The target is an Hpt domain-containing protein from Rhodobacterales.

Target sequence: MIDWNKVHELREDIGREDFSEVVDLFLEEVELTIAALGNADRSMEHDLHFLKGSASNLGFVAFADLCRQGETAASQGNAGKVNVPEIVGIYRDSKDAFLTDFDLKLAG

Starting nanobody, numbered sequentially along the chain: EVQLVESGGGVVQPGGSLRLSCAASGFDFDDAIMSWVRQAPGKGPEWVSYILNPGYFSRYADSVKGRFTISRDNSKNTLYLQMNSLRPEDTALYYCAKPQGGNVKTGFDLSSQGTLVTVSS

The two are predicted to dock like this:
Amino acid sequence: MIDWNKVHELREDIGREDFSEVVDLFLEEVELTIAALGNADRSMEHDLHFLKGSASNLGFVAFADLCRQGETAASQGNAGKVNVPEIVGIYRDSKDAFLTDFDLKLAG
Amino acid sequence: EVQLVESGGGVVQPGGSLRLSCAASGFDFDDAIMSWVRQAPGKGPEWVSYILNPGYFSRYADSVKGRFTISRDNSKNTLYLQMNSLRPEDTALYYCAKPQGGNVKTGFDLSSQGTLVTVSS
């Protein structure tokens, strides 16, 4: 669900003083996009592309894979077949797992 | 192999603007944190800014905050730095950098040519 090697790499790359704030901003932007996912005035393909890239950066590998699958379906004209509830569900599970282990592994 | 090619530097007057570009190849640009680093004549390297994918999480050094804007176009594998309200102290050789497992503010490898920005009246 979470690639913790990717998470630790990110923290090392941007430094501890920036890391918590960057993670918070990342989660906020992803949640805004998820809340709008499937809205009539938005591109499902573009939103899923954004979510896939964002998820990969933070090691949310299960979420990234579902976003990738949905992006592919949308690009083929099958946006209506994208399982948005499953994508939202895996994100919530990923976020919960991330925040639980984040506090334990990265206290400070 | 990782290749980074900077361009867009030049000579401008104080208060002027420049837009730098960095063409990237040899790695998954979409997955990379990208940064700009500058080195003024006779000084050590100074971190300027970094940006996370997908290109909306960015941070800046205090010396450039509010004047410089980092951005990226993942479809072109290109990193940008919009520099406004340029000052003589911004004169430097500017490099783009990909983190190599160290802190992006201090652990950068400046193996590219860079692009020279000169701000003078």

All structures and effects on binding come from a computer model, and none has been measured.

Problem: Describe how the N53D/Y56G/N103R/V104I variant is predicted to bind compared with the starting design.

Solution: It is predicted to bind more weakly, so the starting design stays. In that design, binder Asn53 has a backbone hydrogen bond with target Asn57, Tyr56 rests on target Phe50, and Asn103 and Val104 pair backbones with target Glu12 and Asp13. The variant cannot be placed reliably, leaving the cause unclear.

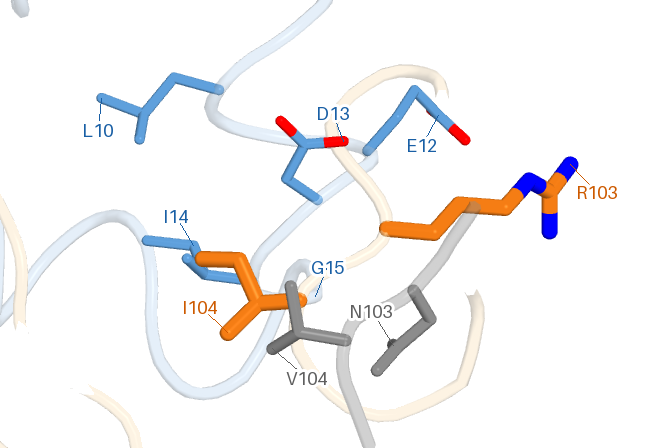
V104I and N103R are laid onto the earlier pose near target Glu12, Asp13 and Ile14, with old side chains gray, new ones orange and target residues blue. These views use one predicted model apiece and draw its polar contacts as dashes; the text counts only contacts that most of the models share.

Problem: Does D31F/N53W/P54I/Y56F render the binder less effective in the model?

Solution: No, it is predicted to be far more effective, and becomes the best design so far. Binder position 31 trades a salt bridge with target Lys6 for packing against target His49, Phe50 and Gly53, plus a backbone hydrogen bond to Asn57. Binder Trp53 covers target Leu10, Ser54 and Asn57 and hydrogen-bonds to Ser54. Binder Ile54 keeps proline's contact with target Phe50 and adds Leu25, Phe26 and Glu29. Burying more nonpolar surface probably outweighs the packing lost at binder positions 33 and 56, though no edit can be credited alone.

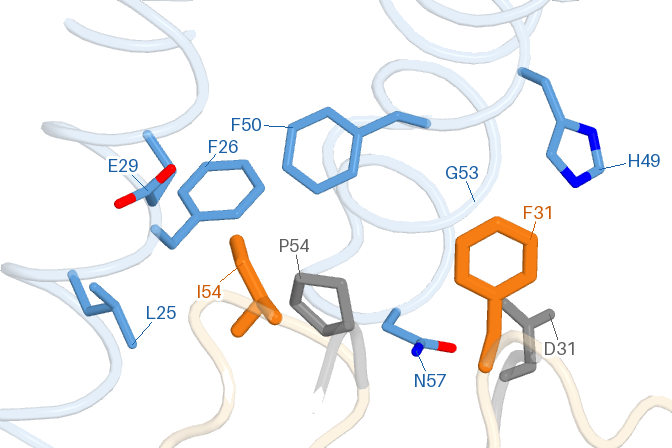
P54I and D31F are shown near target Leu25, Phe26, His49 and Phe50, with the old binder laid onto the new pose.

Problem: Suppose someone swaps in D30E/V104I. Would that be a predicted upgrade?

Solution: Yes, a predicted upgrade, and both edits carry forward. Binder Glu30 retains the hydrogen bond to target His49, while Ile104 retains the packing and backbone pairing with target Asp13. Binder Gly102 gains a backbone hydrogen bond to that aspartate, suggesting a better-seated loop.

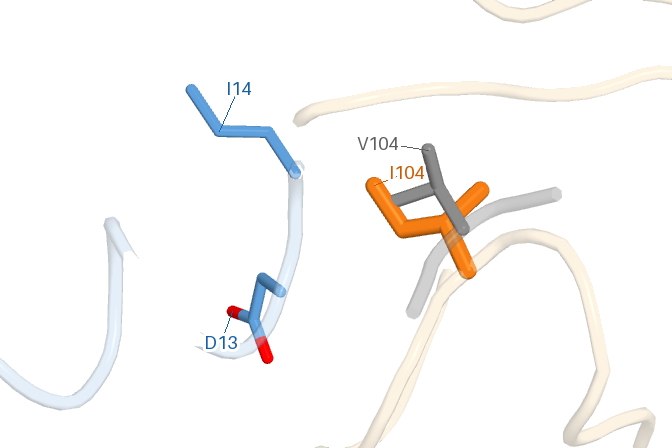
V104I is shown beside target Asp13 and Ile14.

Problem: Characterise the effect of W53S/G55H on modelled binding.

Solution: Very unfavourable: modelled binding suffers greatly, and the edits are dropped. Binder His55 packs against target Leu25 and Glu29, which glycine only grazes, and hydrogen-bonds to Glu29. However, binder Ser53 replaces tryptophan's broad contact with just a hydrogen bond to target Asn57, and binder Ile54 comes away from target Leu25, Glu29 and Phe50. The lost packing likely outweighs the gains.

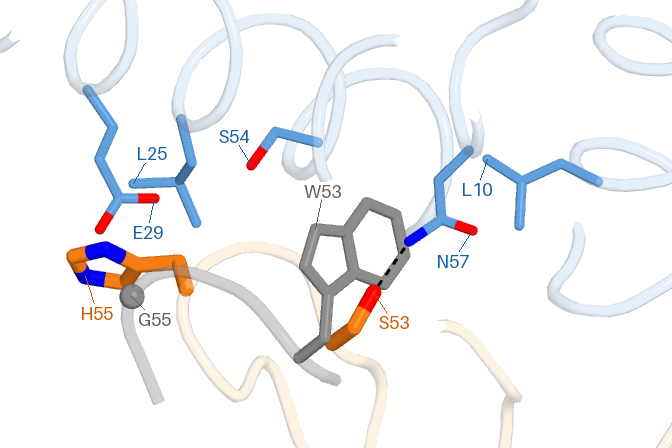
W53S and G55H appear with target Leu10, Leu25, Glu29, Ser54 and Asn57.

Problem: I only have budget for variants expected to improve binding. Does G101E/I104L qualify?

Solution: It doesn't; expected binding goes down. Binder position 101 moves from brushing target Asp13 to brushing Lys6 and Glu9. Binder Leu104 still touches target Asp13 but loses the backbone pairing, perhaps because beta-branched valine and isoleucine better support an extended backbone. Other losses include the salt bridge from binder Lys105 to target Asp18.

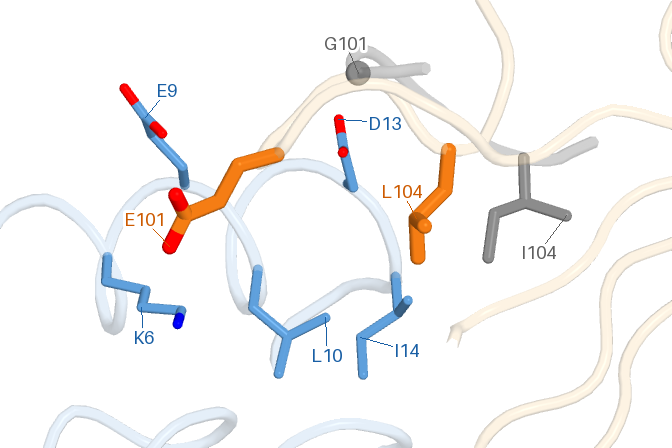
I104L and G101E appear with target Lys6, Glu9 and Asp13.

Problem: F56S: keep or toss, going by the prediction?

Solution: Keep; predicted binding improves, making this the best design so far. Binder Phe56 has no stable partner, Ser56 only grazes target Leu25, and binder Ile54 loses its packing with target Phe26. These contacts do not explain the gain, though serine may suit the spot better than an unused hydrophobic ring.

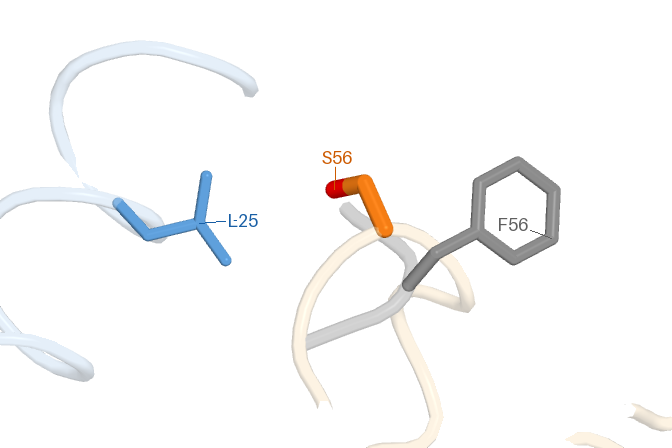
F56S is shown beside target Leu25.

Problem: Describe how F31T/Y50M/R59K/N103H is predicted to bind compared with the best design so far.

Solution: It is predicted to bind more weakly, in a shifted pose. Binder Thr31 lacks the ring's packing against target His49, and Met50 loses tyrosine's hold on target Ile14 and Asp18. Binder Lys59 bridges to target Glu17 and Asp18, in place of Asp18 and Glu21. Binder His103 gains a backbone hydrogen bond to target Asp13 while Ile104 loses its own. The new polar contacts apparently cannot repay the lost packing.

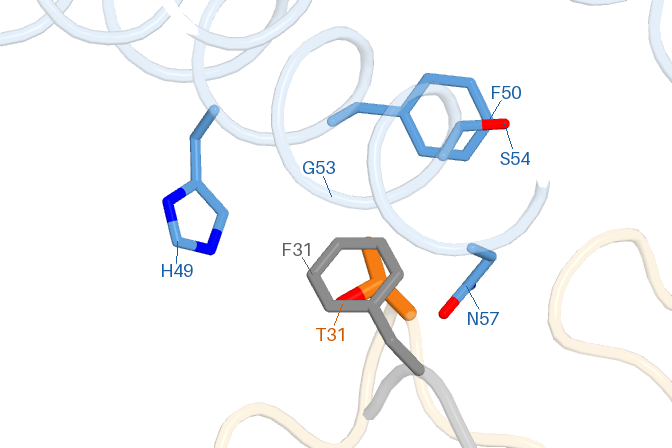
F31T appears with target His49, Phe50, Gly53 and Asn57.

Problem: Does Y50R/W53S/I54K/I104H render the binder less effective in the model?

Solution: Yes, it is predicted to be far less effective, with no dependable pose. The replaced binder residues supply much of the packing: Tyr50 on target Ile14, Trp53 around target Leu10, Ile54 on target Leu25 and Phe50, and Ile104 on target Asp13. Polar or charged substitutes probably fit the nonpolar parts of this surface poorly.

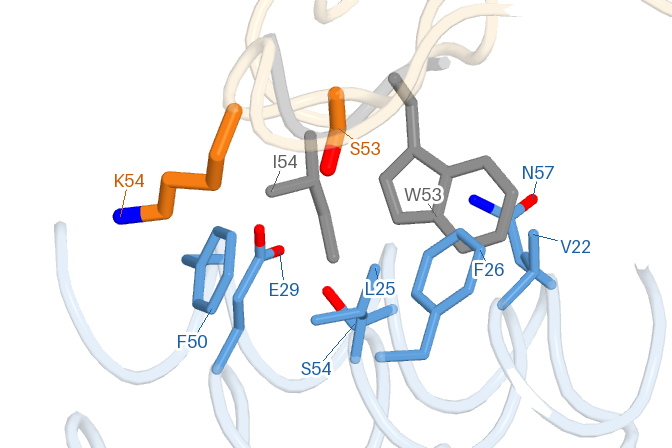
I54K and W53S appear with target Leu25, Glu29, Phe50 and Ser54.

Problem: Suppose W53L/N103R goes in. Would that be an upgrade for computed binding?

Solution: No, it computes as a large downgrade, and the model finds no convincing placement. Leucine is hydrophobic but lacks the broad ring of binder Trp53 and its ability to donate a side-chain hydrogen bond to target Ser54. Binder Asn103 only skims target Glu12, Asp13 and Gly15, yet arginine there may share the blame.

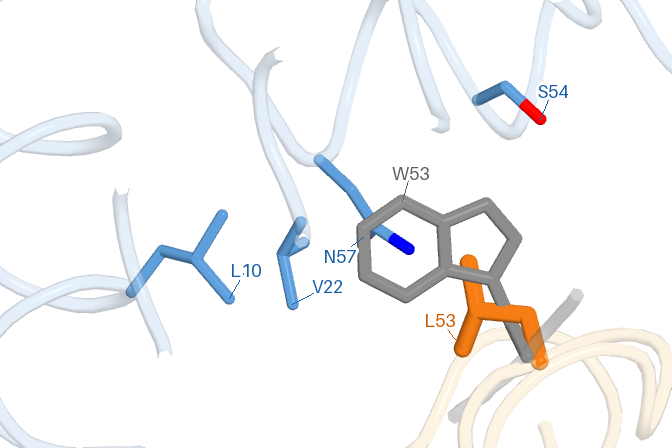
W53L is laid onto the earlier pose near target Leu10, Val22, Ser54 and Asn57.

Problem: Characterise the predicted effect of W53S/K105N.

Solution: Strongly unfavourable: predicted binding falls sharply. Binder Ser53 gives up tryptophan's packing and hydrogen bond, scarcely reaching target Phe26 and Asn57. Neutral Asn105 cannot keep the binder's salt bridge to target Asp18, and binder Ile104 loses its backbone pairing with target Asp13. Both loops are disturbed, so the costs cannot be separated.

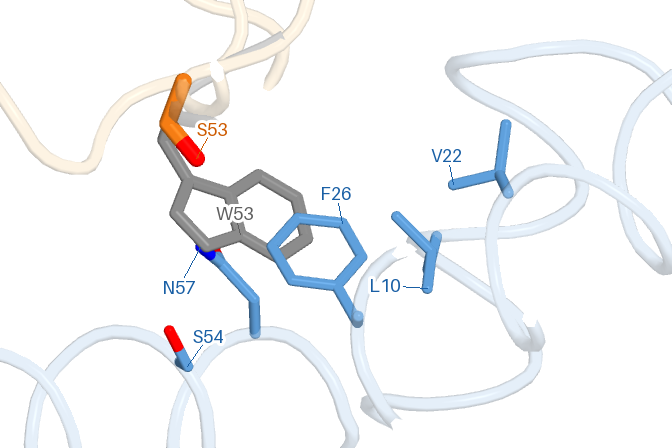
W53S appears with target Leu10, Phe26, Ser54 and Asn57.

Problem: My budget covers only predicted improvements. Does E30T/I33T/Y50L/L52Y qualify?

Solution: It doesn't; predicted binding goes far down. Binder Thr30, Thr33 and Leu50 make no lasting contact, forfeiting hydrogen bonds to target His49 and Asp18. Binder Tyr52 stays on target Val22 and takes over the former Tyr50 contacts with target Ile14 and Asp18. But the pose shifts, and binder Trp53, Arg59 and Lys105 lose polar links to target Ser54, Glu21 and Asp18, respectively, which may explain the drop.

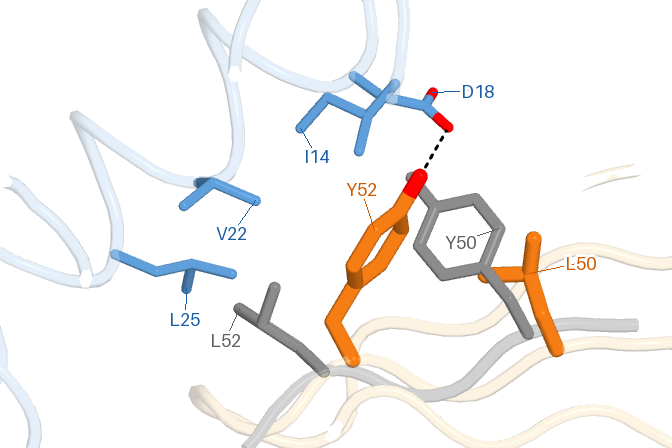
L52Y and Y50L appear with target Ile14, Asp18, Val22 and Leu25.

Problem: P99K/I104L: keep or toss, by modelled binding?

Solution: Toss; modelled binding worsens greatly. Binder Lys99 replaces an uninvolved proline but only brushes target Glu9 and Asp13. Binder Leu104 again loses the backbone pairing with target Asp13, while Tyr50 and Lys105 lose their bonds to target Asp18. Adding positive charge near acidic residues seems insufficient when established bonds give way.

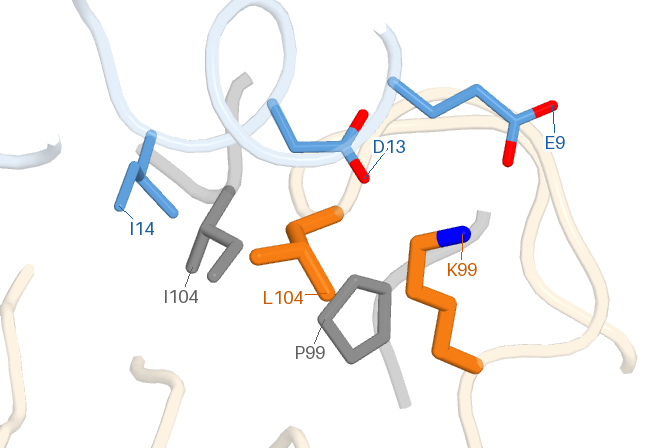
I104L and P99K appear with target Glu9, Asp13 and Ile14.

Problem: Describe the expected binding of F31W/F57Y/R59T/G101N relative to the best design so far.

Solution: It is expected to be far weaker. Binder Trp31 and Asn101 keep their predecessors' contacts, but Tyr57 no longer packs against target Asp18, and Thr59 loses arginine's salt bridges to target Asp18 and Glu21. That lost charge pairing is a plausible cause, though binder Trp53 also loses its hydrogen bond to target Ser54.

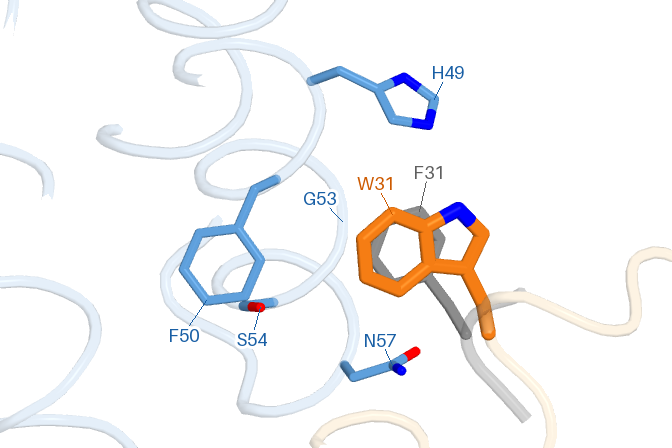
F31W appears with target His49, Phe50, Gly53 and Asn57.

Problem: Is L52Y/R59N predicted to make the binder less effective?

Solution: Yes, far less effective in the model. Binder Tyr52 reaches beyond target Val22 to Leu25 and Glu21, hydrogen-bonding to the latter, but Asn59 loses the salt bridges to target Asp18 and Glu21. Binder Phe31, Tyr50 and Phe57 also shed some packing. Both the missing charge and crowding by tyrosine could contribute.

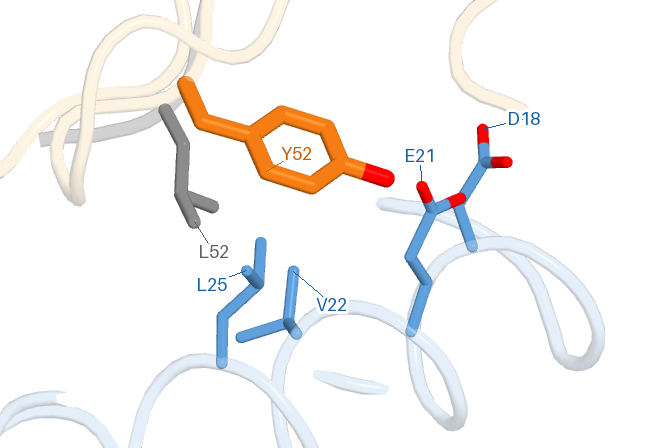
L52Y appears with target Asp18, Glu21, Val22 and Leu25.

Problem: Suppose someone swaps in K105R. Would the model call that an upgrade?

Solution: No, the prediction is more of a wash, so lysine stays. Binder Arg105 preserves the salt bridge to target Asp18 and adds a hydrogen bond to the backbone of target Ile14. The shared positive charge seems to matter more than the extra bond.

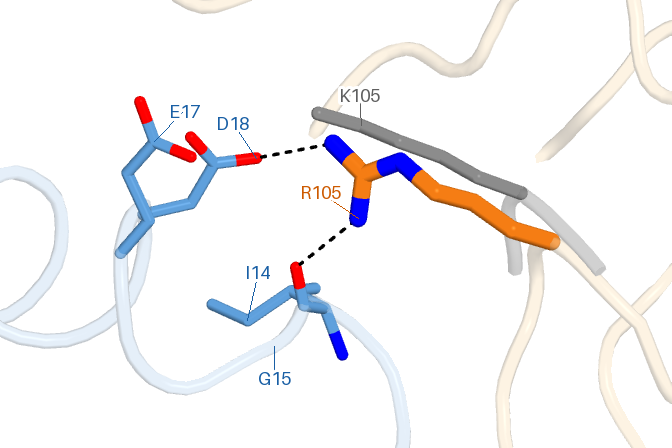
K105R appears with target Ile14, Gly15, Glu17 and Asp18.

Problem: Characterise the effect of N103G on computed binding.

Solution: Unfavourable: computed binding suffers, and asparagine stays for this round. Either binder residue only lightly touches target Glu12 and Asp13, but with glycine, binder Lys105 loses its salt bridge to target Asp18. Glycine may loosen the loop in this sequence context.

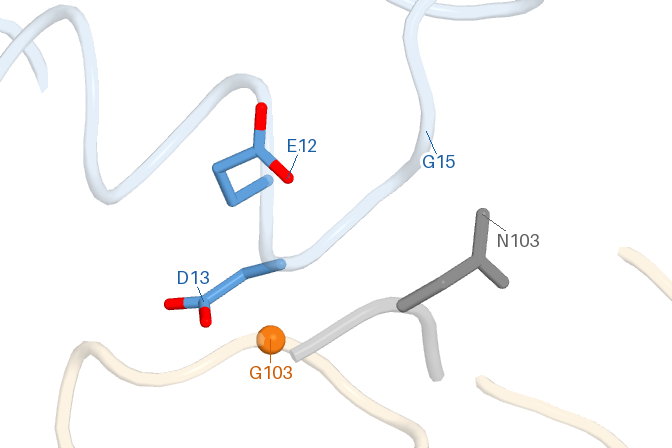
N103G is shown beside target Glu12, Asp13 and Gly15.

Problem: I can only afford variants with better predicted binding. Does W53L/I54G/S56G/N103R qualify?

Solution: It doesn't; predicted binding plunges, and no reliable pose emerges. Binder Ser56 and Asn103 have little contact to lose, whereas Trp53 and Ile54 cover a patch including target Leu10, Leu25 and Phe50. Shrinking those side chains while adding flexible glycines probably costs both packing and loop shape.

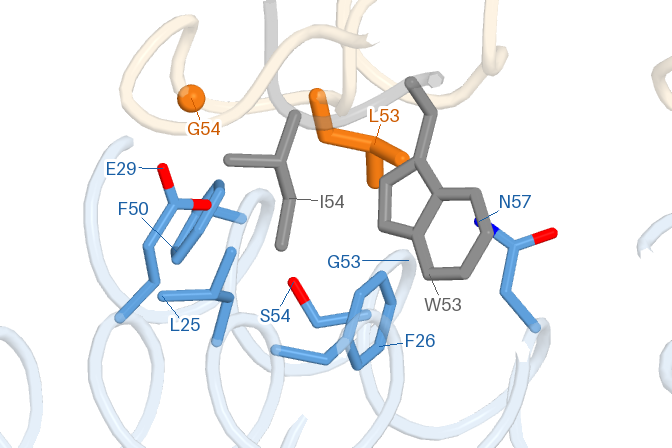
W53L and I54G appear with target Leu25, Glu29, Phe50 and Ser54.

Problem: F31R/Y50W/W53T/N103H: keep or toss, as predicted?

Solution: Toss; predicted binding is far worse, and the placement is too uncertain to assign new contacts. Removing the rings of binder Phe31 and Trp53 likely strips packing from the target helix bearing His49, Phe50 and Ser54. Binder Trp50 also lacks tyrosine's hydroxyl for bonding to target Asp18.

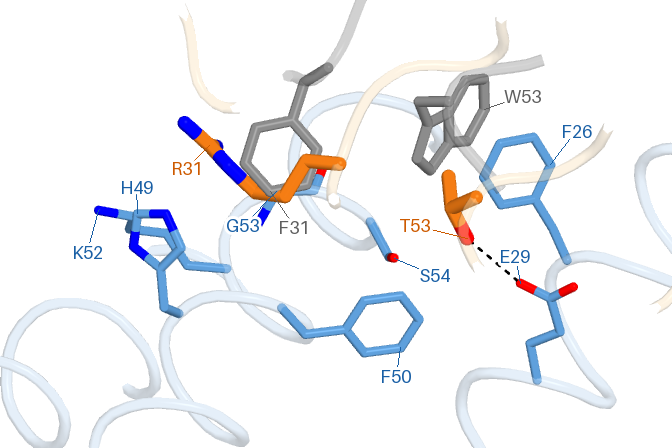
F31R and W53T appear with target His49, Phe50, Gly53 and Ser54.

Problem: Describe how S58T/N103G/T106I/G107N is predicted to bind compared with the best design so far.

Solution: It is predicted to bind more tightly, and all four edits are kept. Binder Gly103 makes a backbone hydrogen bond to target Asp13, which asparagine only grazes. Binder positions 58, 106 and 107 have no consistent target contact before or after. Since N103G alone fares worse, its companions probably help indirectly, perhaps by reshaping the loop.

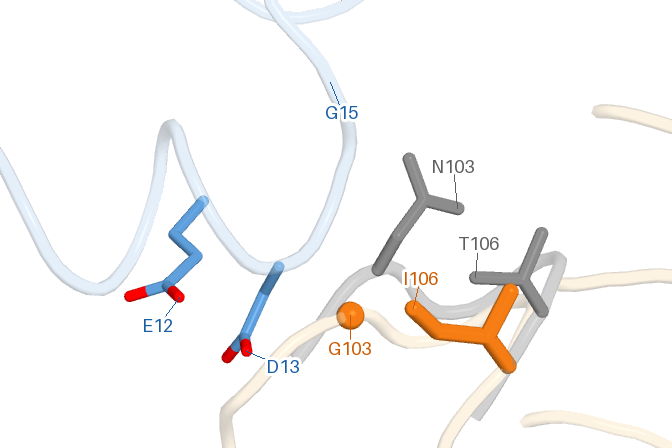
N103G and T106I appear with target Glu12, Asp13 and Gly15.

This round gives the overall best design, predicted to bind far better than the start through a confidently modelled interface. It carries D30E/D31F/N53W/P54I/Y56S/S58T/N103G/V104I/T106I/G107N.

Final sequence: EVQLVESGGGVVQPGGSLRLSCAASGFDFEFAIMSWVRQAPGKGPEWVSYILWIGSFTRYADSVKGRFTISRDNSKNTLYLQMNSLRPEDTALYYCAKPQGGGIKINFDLSSQGTLVTVSS

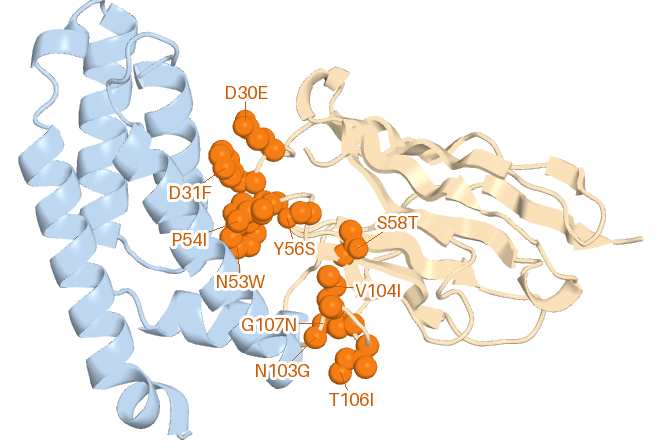
The final complex shows the target in pale blue, the binder in pale orange and the side chains that differ from the start as orange spheres.

Against this target, the predictions favor broad hydrophobic packing. That means an aromatic ring at binder position 31 against target His49, Phe50 and Gly53, tryptophan at 53 against target Leu10, Ser54, Asn57 and Leu58, and isoleucine at 54 against target Leu25, Glu29 and Phe50. Binder Leu52 and Phe57 extend this surface over target Val22.

They also favor polar partners around that core: binder Tyr50 hydrogen-bonding to target Asp18, Arg59 pairing with target Asp18 and Glu21, and Glu30 bonding to target His49. Lysine and arginine serve about equally at binder position 105, although its salt bridge is not among the final contacts. Binder residues 102 to 104 hold target Asp13 through their backbone, with valine or isoleucine at 104 preserving the pairing and glycine at 103 succeeding only alongside other edits.

The predictions disfavor replacing binder Trp53, Tyr50 or Arg59, or placing tyrosine at 52, arginine at 103 or leucine at 104, although each warning rests on combined edits. They prefer serine to phenylalanine at 56, and seldom reward new contacts that come at the cost of this core or its neighbouring salt bridges.